# Substitutions in a nanobody modelled against AdhR

The nanobody covered a patch of the bacterial HTH-type transcriptional regulator AdhR, where two helices and their connecting loop presented hydrophobic side chains beside a more charged region.

Target sequence: MNYHIGEFSKKVELSIDTLRYYEKIGLIHPERDDINRRIYCERDISWLNFIFRLKATNMPIKQIQYYSKLRYMGDITLKERLKLLEKQMNRLHIQKNNIEENILHLERKIGIYKEKIKKQEVNK

Starting nanobody: QWQLVESGGGLVQAGGSLRLSCTASGFTLRNFNVGWYRQTAGNEREWVAFIFTNGDTVYADSVKGRFTISRDNAKNTVYLQMNSLKPEDTAVYYCAARKPSRGDYEPSPESYWGQGTPVTVSS

Folding the sequences together gives this model.
């Protein structure tokens, strides 16, 4: 099913201005019809959803832009796109380890304060 | 019949420059994404640089900062300016015009290729 920008805007819940901006910065590349109107399809919905997942991983905007250009070139860039995703996965693993370490440190501190409070209650 | 014709290849010393041209006849490049590709003997053809209909460009890591792709729609021509050439850049260079792709879905249903222009970079 094909959508013009107004219908697509409602379908994906993004303003027309946001869609034009995404095109300007290279995140999306819609096709054009015979009279140069933007045409979107179901595959563009799936692509937008994937962009939002990449953004949620805190992928740098320049890397998302580069990934998008490669994606719109088709299968010839599969290896390059894989490298970008693997790099982001490694970045996420580093972040996960840092969060786990911080949780452990905070748990120790919380435990210390709970014991101090218990001793104060007992000695009252 | 529609054709793409590459020109500008040749022999050049390392560190030198060449400008390749890719001119279409029989169809209008304005509506196509255009790429430059290269192939060495016994290897698969690899992409080098790509220019979208909106003017955005992308380059392979091996040529970033040295090669520049550009488009002149009035002349129906796409160029590849190759600077700081290395012996590793020796290859037959091809241009190809492709209809805009939906990415990883049916990415290149219509592609027009040139015959290639050889580039030799001597050390």
């Amino acid at each position: 099913m094909n959508y013009h920008i107004g219908e697509f805007s409602k379908k994906v819940e993004l303003s027309i201005d946001t869609l034009r901006y995404y095109e300007k910065i290279g995140l999306i590349h819609p096709e054009r019809d015979d009279i140069n109107r933007r045409i979107y399809c179901e595959r563009d919905i799936s692509w937008l959803n994937f962009i939002f997942r990449l953004k949620a991983t805190n992928m740098p905007i320049k890397q998302i832009q580069y990934y998008s250009k490669l994606r719109y070139m088709g299968d010839i860039t599969l290896k390059e796109r894989l490298k970008l995703l693997e790099k982001q996965m490694n970045r996420l693993h580093i972040q996960k380890n840092n969060i786990e370490e911080n949780i452990l440190h905070l748990e120790r501190k919380i435990g210390i304060y709970k014991e101090k409070i218990k001793k104060q209650e007992v000695n009252k | 019949q529609w054709q793409l014709v590459e020109s500008g290849g040749g022999l050049v010393q390392a560190g030198g420059s060449l400008r390749l041209s890719c001119t279409a006849s029989g169809f209008t490049l304005r509506n196509f994404n255009v790429g430059w590709y290269r192939q060495t003997a016994g290897n698969e053809r690899e992409w080098v640089a790509f220019i979208f209909t909106n003017g955005d460009t992308v380059y392979a890591d091996s040529v970033k900062g040295r090669f520049t792709i550009s488009r002149d729609n009035a002349k129906n021509t796409v160029y590849l300016q190759m600077n700081s050439l290395k012996p590793e850049d020796t290859a037959v260079y091809y241009c190809a015009a492709r209809k805009p792709s939906r990415g990883d879905y049916e990415p290149s249903p219509e592609s027009y290729w040139g015959q290639g222009t050889p580039v030799t970079v001597s050390s």

Numbering is sequential along each chain, not by an antibody scheme. Initially, the binder's framework and CDR2 covered target Tyr66, Lys69, Tyr72, Met73 and Ile76, while CDR3 reached target Glu31 and Arg43. All structures and effects on binding were computed, not measured. Each step was compared with the reference, the best design up to that point.

## Step 1: R98Q and K99R

R98Q with K99R was predicted to be beneficial and became the reference. Binder Arg98 had grazed target Met73 and Ile76, whereas Gln98 grazed Tyr72 and Met73. Position 99 made no lasting contact either way, so the contacts left the gain unexplained.

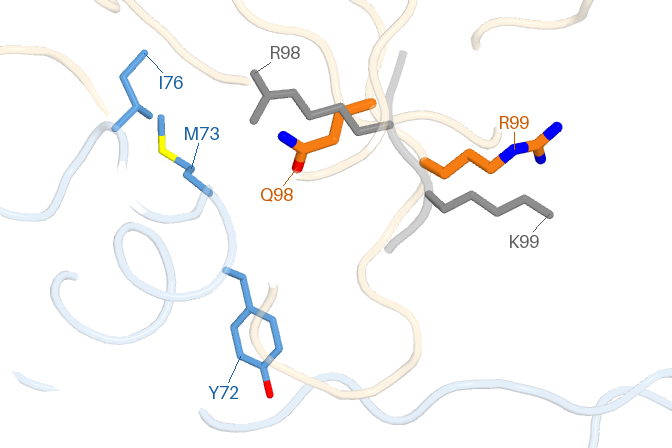
R98Q and K99R near target Tyr72, Met73 and Ile76, with old side chains gray, new ones orange and target residues blue. Dashes in these pictures mark polar contacts in a single prediction; some don't hold up in repeat predictions, and the text doesn't count them.

## Step 2: F50L, S101T and R102K

F50L, S101T and R102K together scored far below the reference and were dropped. Binder Phe50 had rested on target Met73 and Ser101 on Tyr72, while Arg102 formed a salt bridge with Glu31. The variant could not be placed reliably, leaving its contacts unknown.

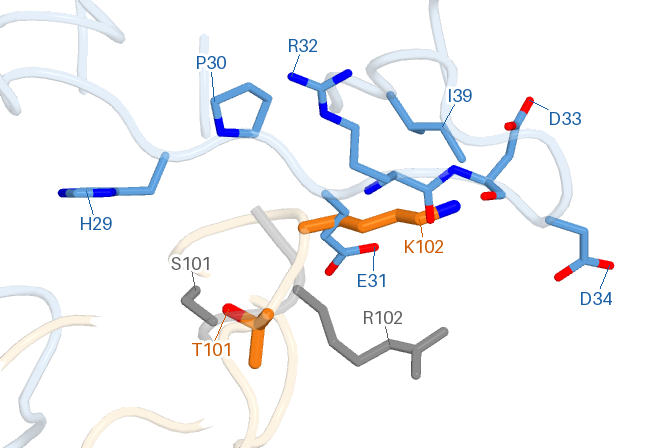
R102K and S101T laid onto the earlier pose, near target His29, Glu31 and Arg32.

## Step 3: R102G and E106V

R102G plus E106V was predicted to stabilize the complex, and both were kept. Binder position 102 gave up its salt bridge to target Glu31, the glycine only brushing Arg71 and Tyr72. Position 106 lost faint contact with target Gly74 and Asp75. The pose shifted, bringing binder Phe52 against target His29 and breaking binder Asp104's salt bridge to Arg71. The new fit may have outweighed both lost charge pairs.

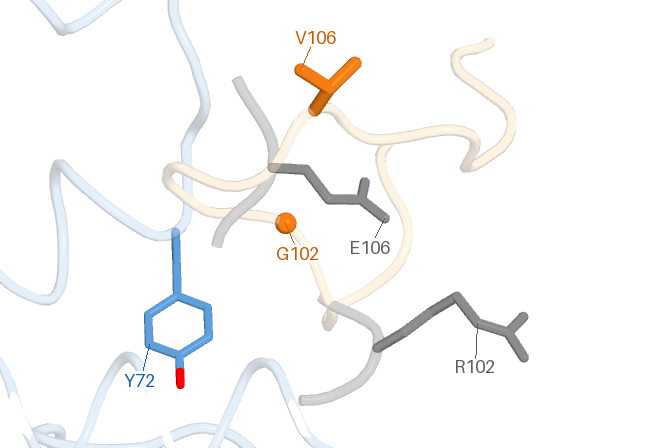
R102G and E106V near target Tyr72, with the old binder laid onto the new pose.

## Step 4: V58Y and D104R

V58Y with D104R was expected to hurt greatly, and the reference stood. Binder Val58 had packed against target Tyr66 and Lys69, while Asp104 skimmed Asp75. No dependable pose emerged. Tyrosine may have been too bulky, or arginine repelled by target Arg71.

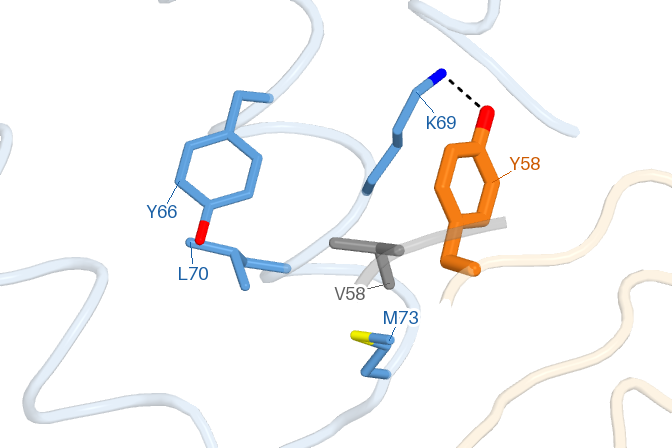
V58Y beside target Tyr66, Lys69, Leu70 and Met73.

## Step 5: F52T and Y59N

F52T and Y59N were predicted to be strongly deleterious together and were discarded. Binder Phe52 had lain against target His29, Lys69 and Tyr72, whereas Tyr59 hardly reached Tyr66. Losing the well-packed phenyl ring seemed the likelier cause, although the variant's placement was uncertain.

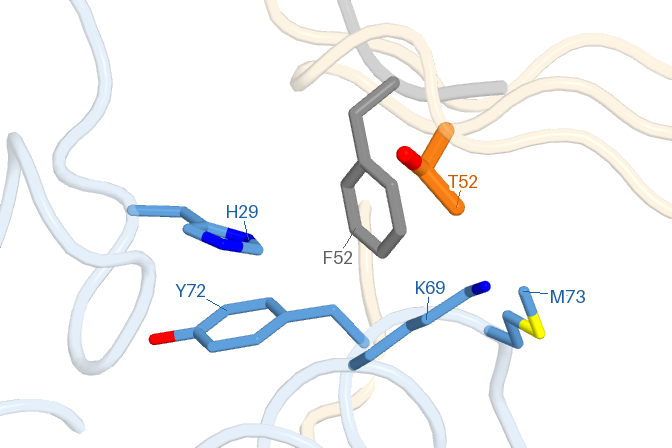
F52T among target His29, Lys69, Tyr72 and Met73.

## Step 6: Q98R and Y105S

Q98R with Y105S was predicted to be neutral, leaving the reference unchanged. Binder position 98 traded a hydrogen bond to the backbone of target Met73 for packing against that residue, and position 105 lost its slight contact with Arg43. Binder Arg99 gained a salt bridge to target Glu31, so gains and losses may have cancelled.

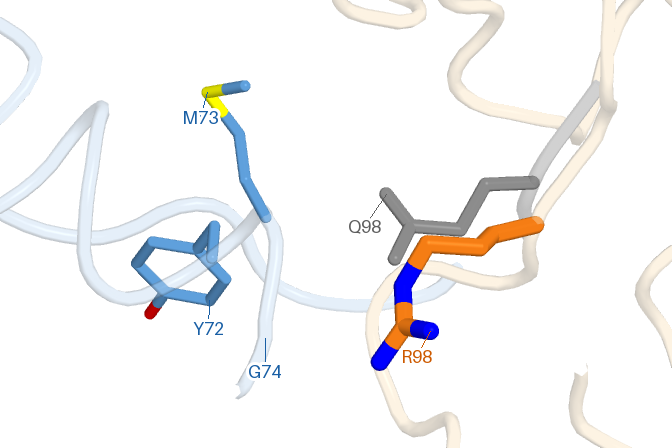
Q98R beside target Tyr72, Met73 and Gly74.

## Step 7: N54S, Q98R and Y105S

N54S, Q98R and Y105S scored above the reference and were carried forward. Binder Arg98 replaced glutamine's hydrogen bond to target Met73 with one to the Tyr72 backbone, and lay against Met73. Binder Arg99 paired with target Glu31, the Ser101 backbone bonded to Arg43, and Ser105 grazed Gly74 and Asp75. Binder Asp56 stopped packing against target Lys69.

Only N54S distinguished this variant from step 6. Binder position 54 merely lost a faint contact with target Glu23 and kept one with His29, suggesting an indirect benefit.

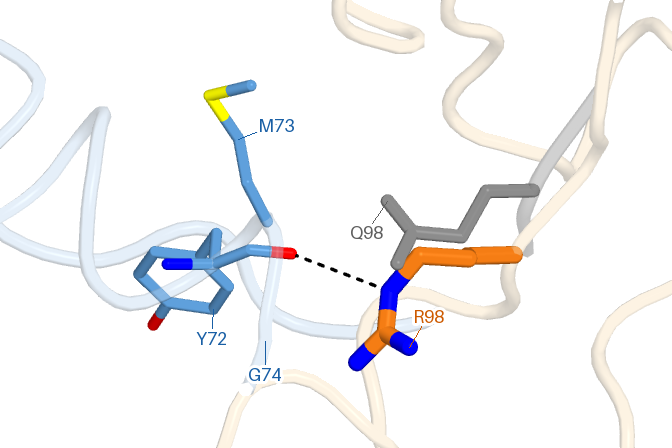
Q98R with target Tyr72, Met73 and Gly74.

## Step 8: P100A and S101L

P100A with S101L was predicted to destabilize the complex severely and was dropped. Binder Pro100 and Ser101 had both rested on target Glu31, with Ser101 hydrogen-bonding to Glu31 and Arg43. No trustworthy pose remained, perhaps because leucine lacks serine's hydroxyl and alanine lacks proline's rigidity.

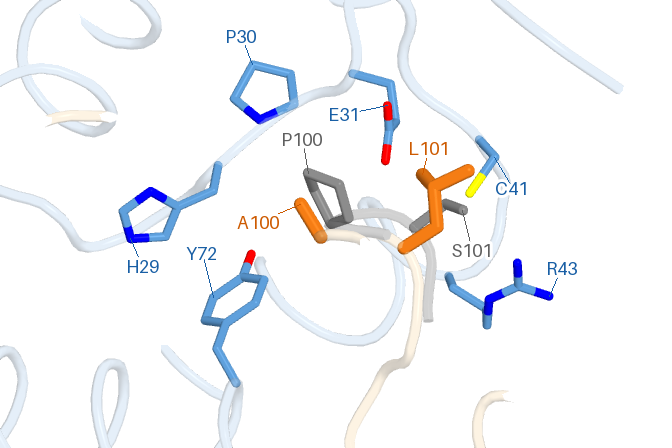
S101L and P100A near target His29, Glu31 and Arg43.

## Step 9: G102E and G103L

G102E plus G103L scored below the reference and was set aside. Both binder glycines had touched the target only lightly. Leu103 now packed against target Tyr72, but Glu102 found no partner, and binder Arg98 lost its bond to the Tyr72 backbone. The loop may have needed glycine's flexibility.

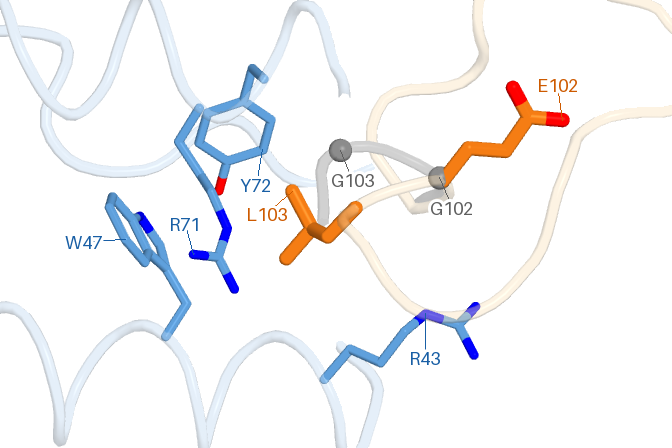
G103L and G102E near target Arg43, Arg71 and Tyr72.

## Step 10: P100G and E110D

P100G with E110D was expected to hurt, and neither was kept. Where binder Pro100 had sat against target Glu31, glycine only brushed His29, Glu31 and Tyr72. Position 110 had no persistent contact in either form, making the lost proline the more plausible cause.

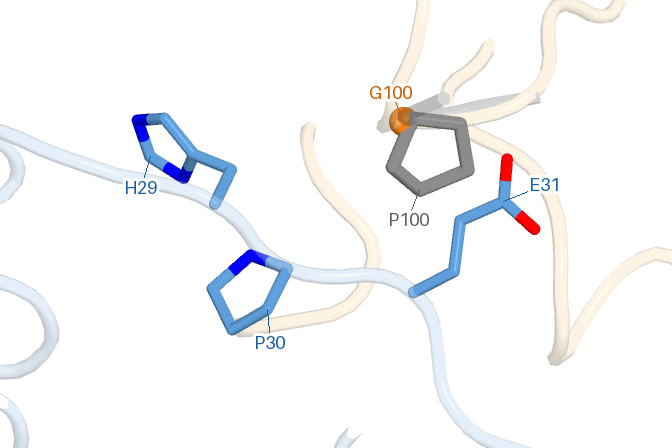
P100G beside target His29, Pro30 and Glu31.

## Step 11: R98M and D104W

R98M with D104W was predicted to be deleterious, so the reference stayed. Binder Asp104 had made only glancing contacts, whereas Trp104 covered target Arg43, Arg71, Tyr72 and Gly74 and bonded backbone to backbone with Asp75. Binder Met98 still met target Met73 but lost the hydrogen bond to Tyr72. The added packing apparently did not compensate.

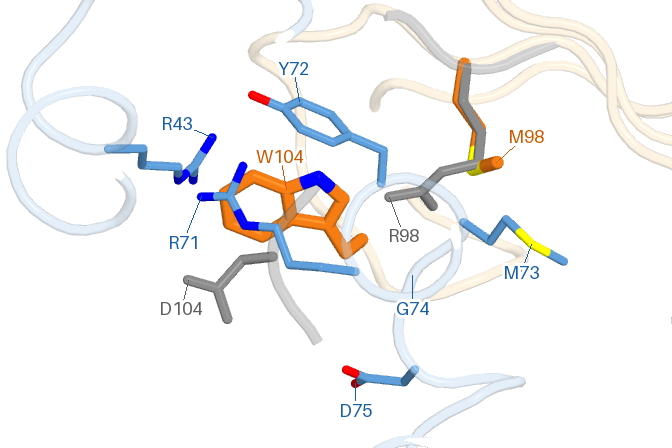
D104W and R98M near target Arg43, Arg71, Tyr72 and Met73, with the old binder laid onto the new pose.

## Step 12: R99N and S101Q

R99N and S101Q together scored far below the reference and were discarded. Binder Arg99 and Ser101 had held target Glu31 through a salt bridge and hydrogen bonds. The variant had no credible pose. Asparagine lacks arginine's charge and reach, and glutamine may have been too long for serine's place.

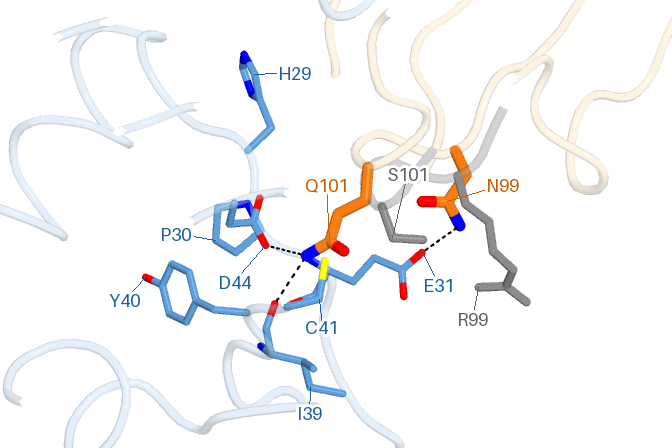
S101Q and R99N near target His29, Glu31, Cys41 and Asp44.

## Step 13: F52Y, G103W and V106K

F52Y, G103W and V106K were expected to hurt substantially and were not retained. Binder Tyr52 bonded to the backbone of target Lys69 but lost phenylalanine's packing against Tyr72. Trp103 stayed peripheral, and Lys106 lost valine's faint contact with target Asp75. Binder Thr57 and Val58 lost their hold on target Lys69, and Arg98 its bond to Tyr72, suggesting a disturbance across both loops.

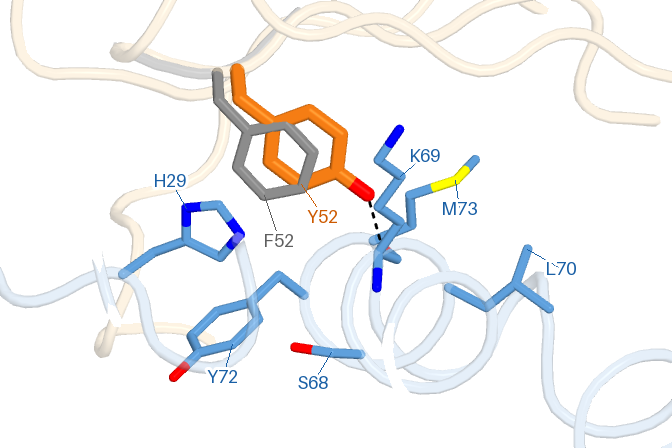
F52Y among target His29, Lys69, Tyr72 and Met73.

## Step 14: D56S, R99P and S105G

D56S, R99P and S105G were predicted to destabilize the complex greatly and were dropped. Binder Asp56 and Ser105 had been marginal contacts, whereas Arg99 had paired with target Glu31. No reliable pose was found, possibly because proline removed that charge and constrained the backbone.

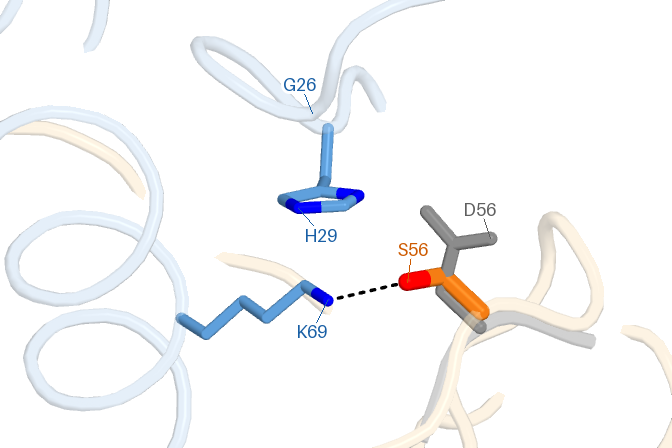
D56S near target Gly26, His29 and Lys69.

## Step 15: V106A and S111D

V106A with S111D scored above the reference and replaced it. Binder Ala106 skimmed target Asp75 as valine had, and position 111 made no stable contact before or after. The contacts did not account for the gain.

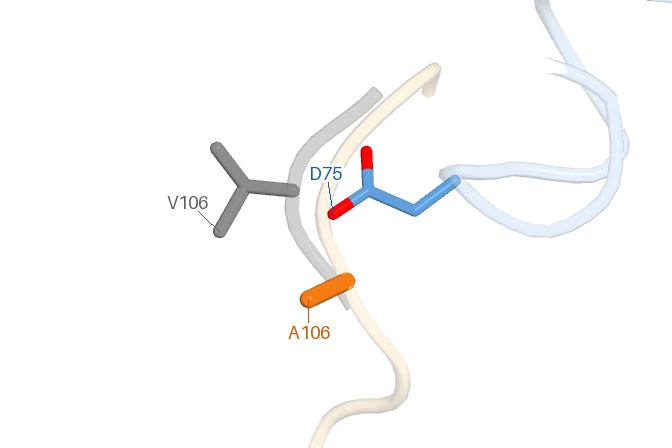
V106A beside target Asp75.

## Step 16: T57E and A106R

T57E plus A106R was predicted to be strongly deleterious and was set aside. Binder Glu57 kept the backbone hydrogen bond to target Lys69, and Arg106, like alanine, only grazed Asp75. Binder Arg98 no longer packed against target Met73, which hinted at an indirect cost.

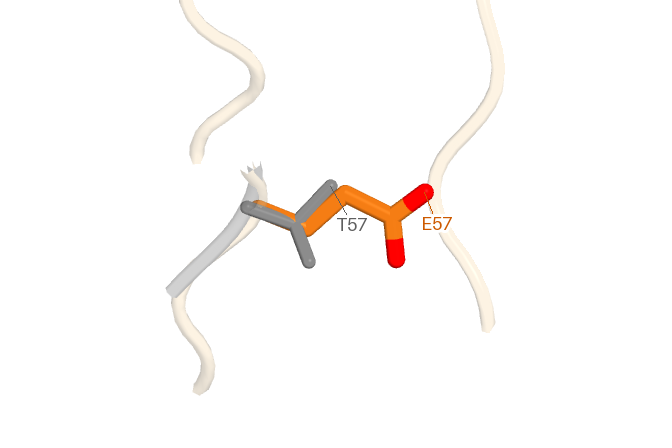
T57E, with no target residue close enough to be drawn.

## Step 17: P100R and S105A

P100R with S105A scored far below the reference, which was retained. Binder Arg100 kept proline's packing against target Glu31 and bonded to the Pro30 backbone, while position 105 remained marginal. Other contacts appeared, including a salt bridge from binder Asp104 to target Arg71. However, Arg100 lay near target Arg32, and repulsion or lost rigidity may have outweighed these additions.

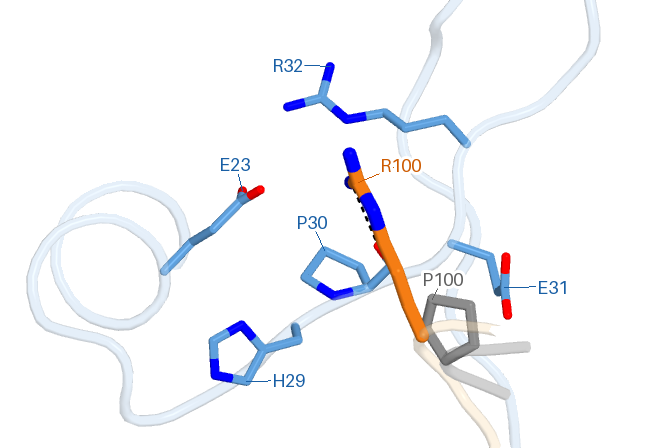
P100R near target Pro30, Glu31 and Arg32.

## The final design

The best design came from step 15 and scored far above the start. It carried N54S, K99R, R102G, Y105S, E106A and S111D, and its interface was predicted with confidence.

Final nanobody: QWQLVESGGGLVQAGGSLRLSCTASGFTLRNFNVGWYRQTAGNEREWVAFIFTSGDTVYADSVKGRFTISRDNAKNTVYLQMNSLKPEDTAVYYCAARRPSGGDSAPSPEDYWGQGTPVTVSS

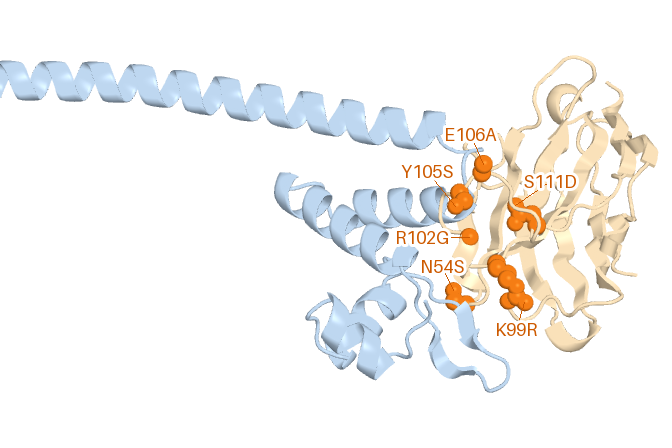
The final complex, with the target pale blue, the binder pale orange and side chains differing from the start as orange spheres.

## What AdhR wants from a binder

The predictions favored aromatic and hydrophobic cover over the helical patch. Binder Tyr37 met target Ile76, while Trp47 spanned Leu70, Met73, Ile76 and Thr77 and hydrogen-bonded to Glu80, although neither position was varied. Binder Phe50, Phe52 and Val58 together covered target His29, Tyr66, Lys69, Tyr72 and Met73, and the Thr57 backbone bonded to Lys69.

In CDR3, they favored Arg98, which could both lie against target Met73 and bond to the Tyr72 backbone. Positive Arg99, rigid Pro100 and small, polar Ser101 gathered around target Glu31, and binder Asp104 paired with target Arg81. Small residues were preferred at binder positions 102, 103, 105 and 106.

The predictions argued against replacing the CDR2 hydrophobic residues, disturbing binder positions 99 to 101, adding bulk at 103 or placing positive charge at 106. These preferences were inferred from combined substitutions, so individual effects remained uncertain. Extra contacts alone did not ensure a predicted gain, particularly when Arg98's interactions were lost.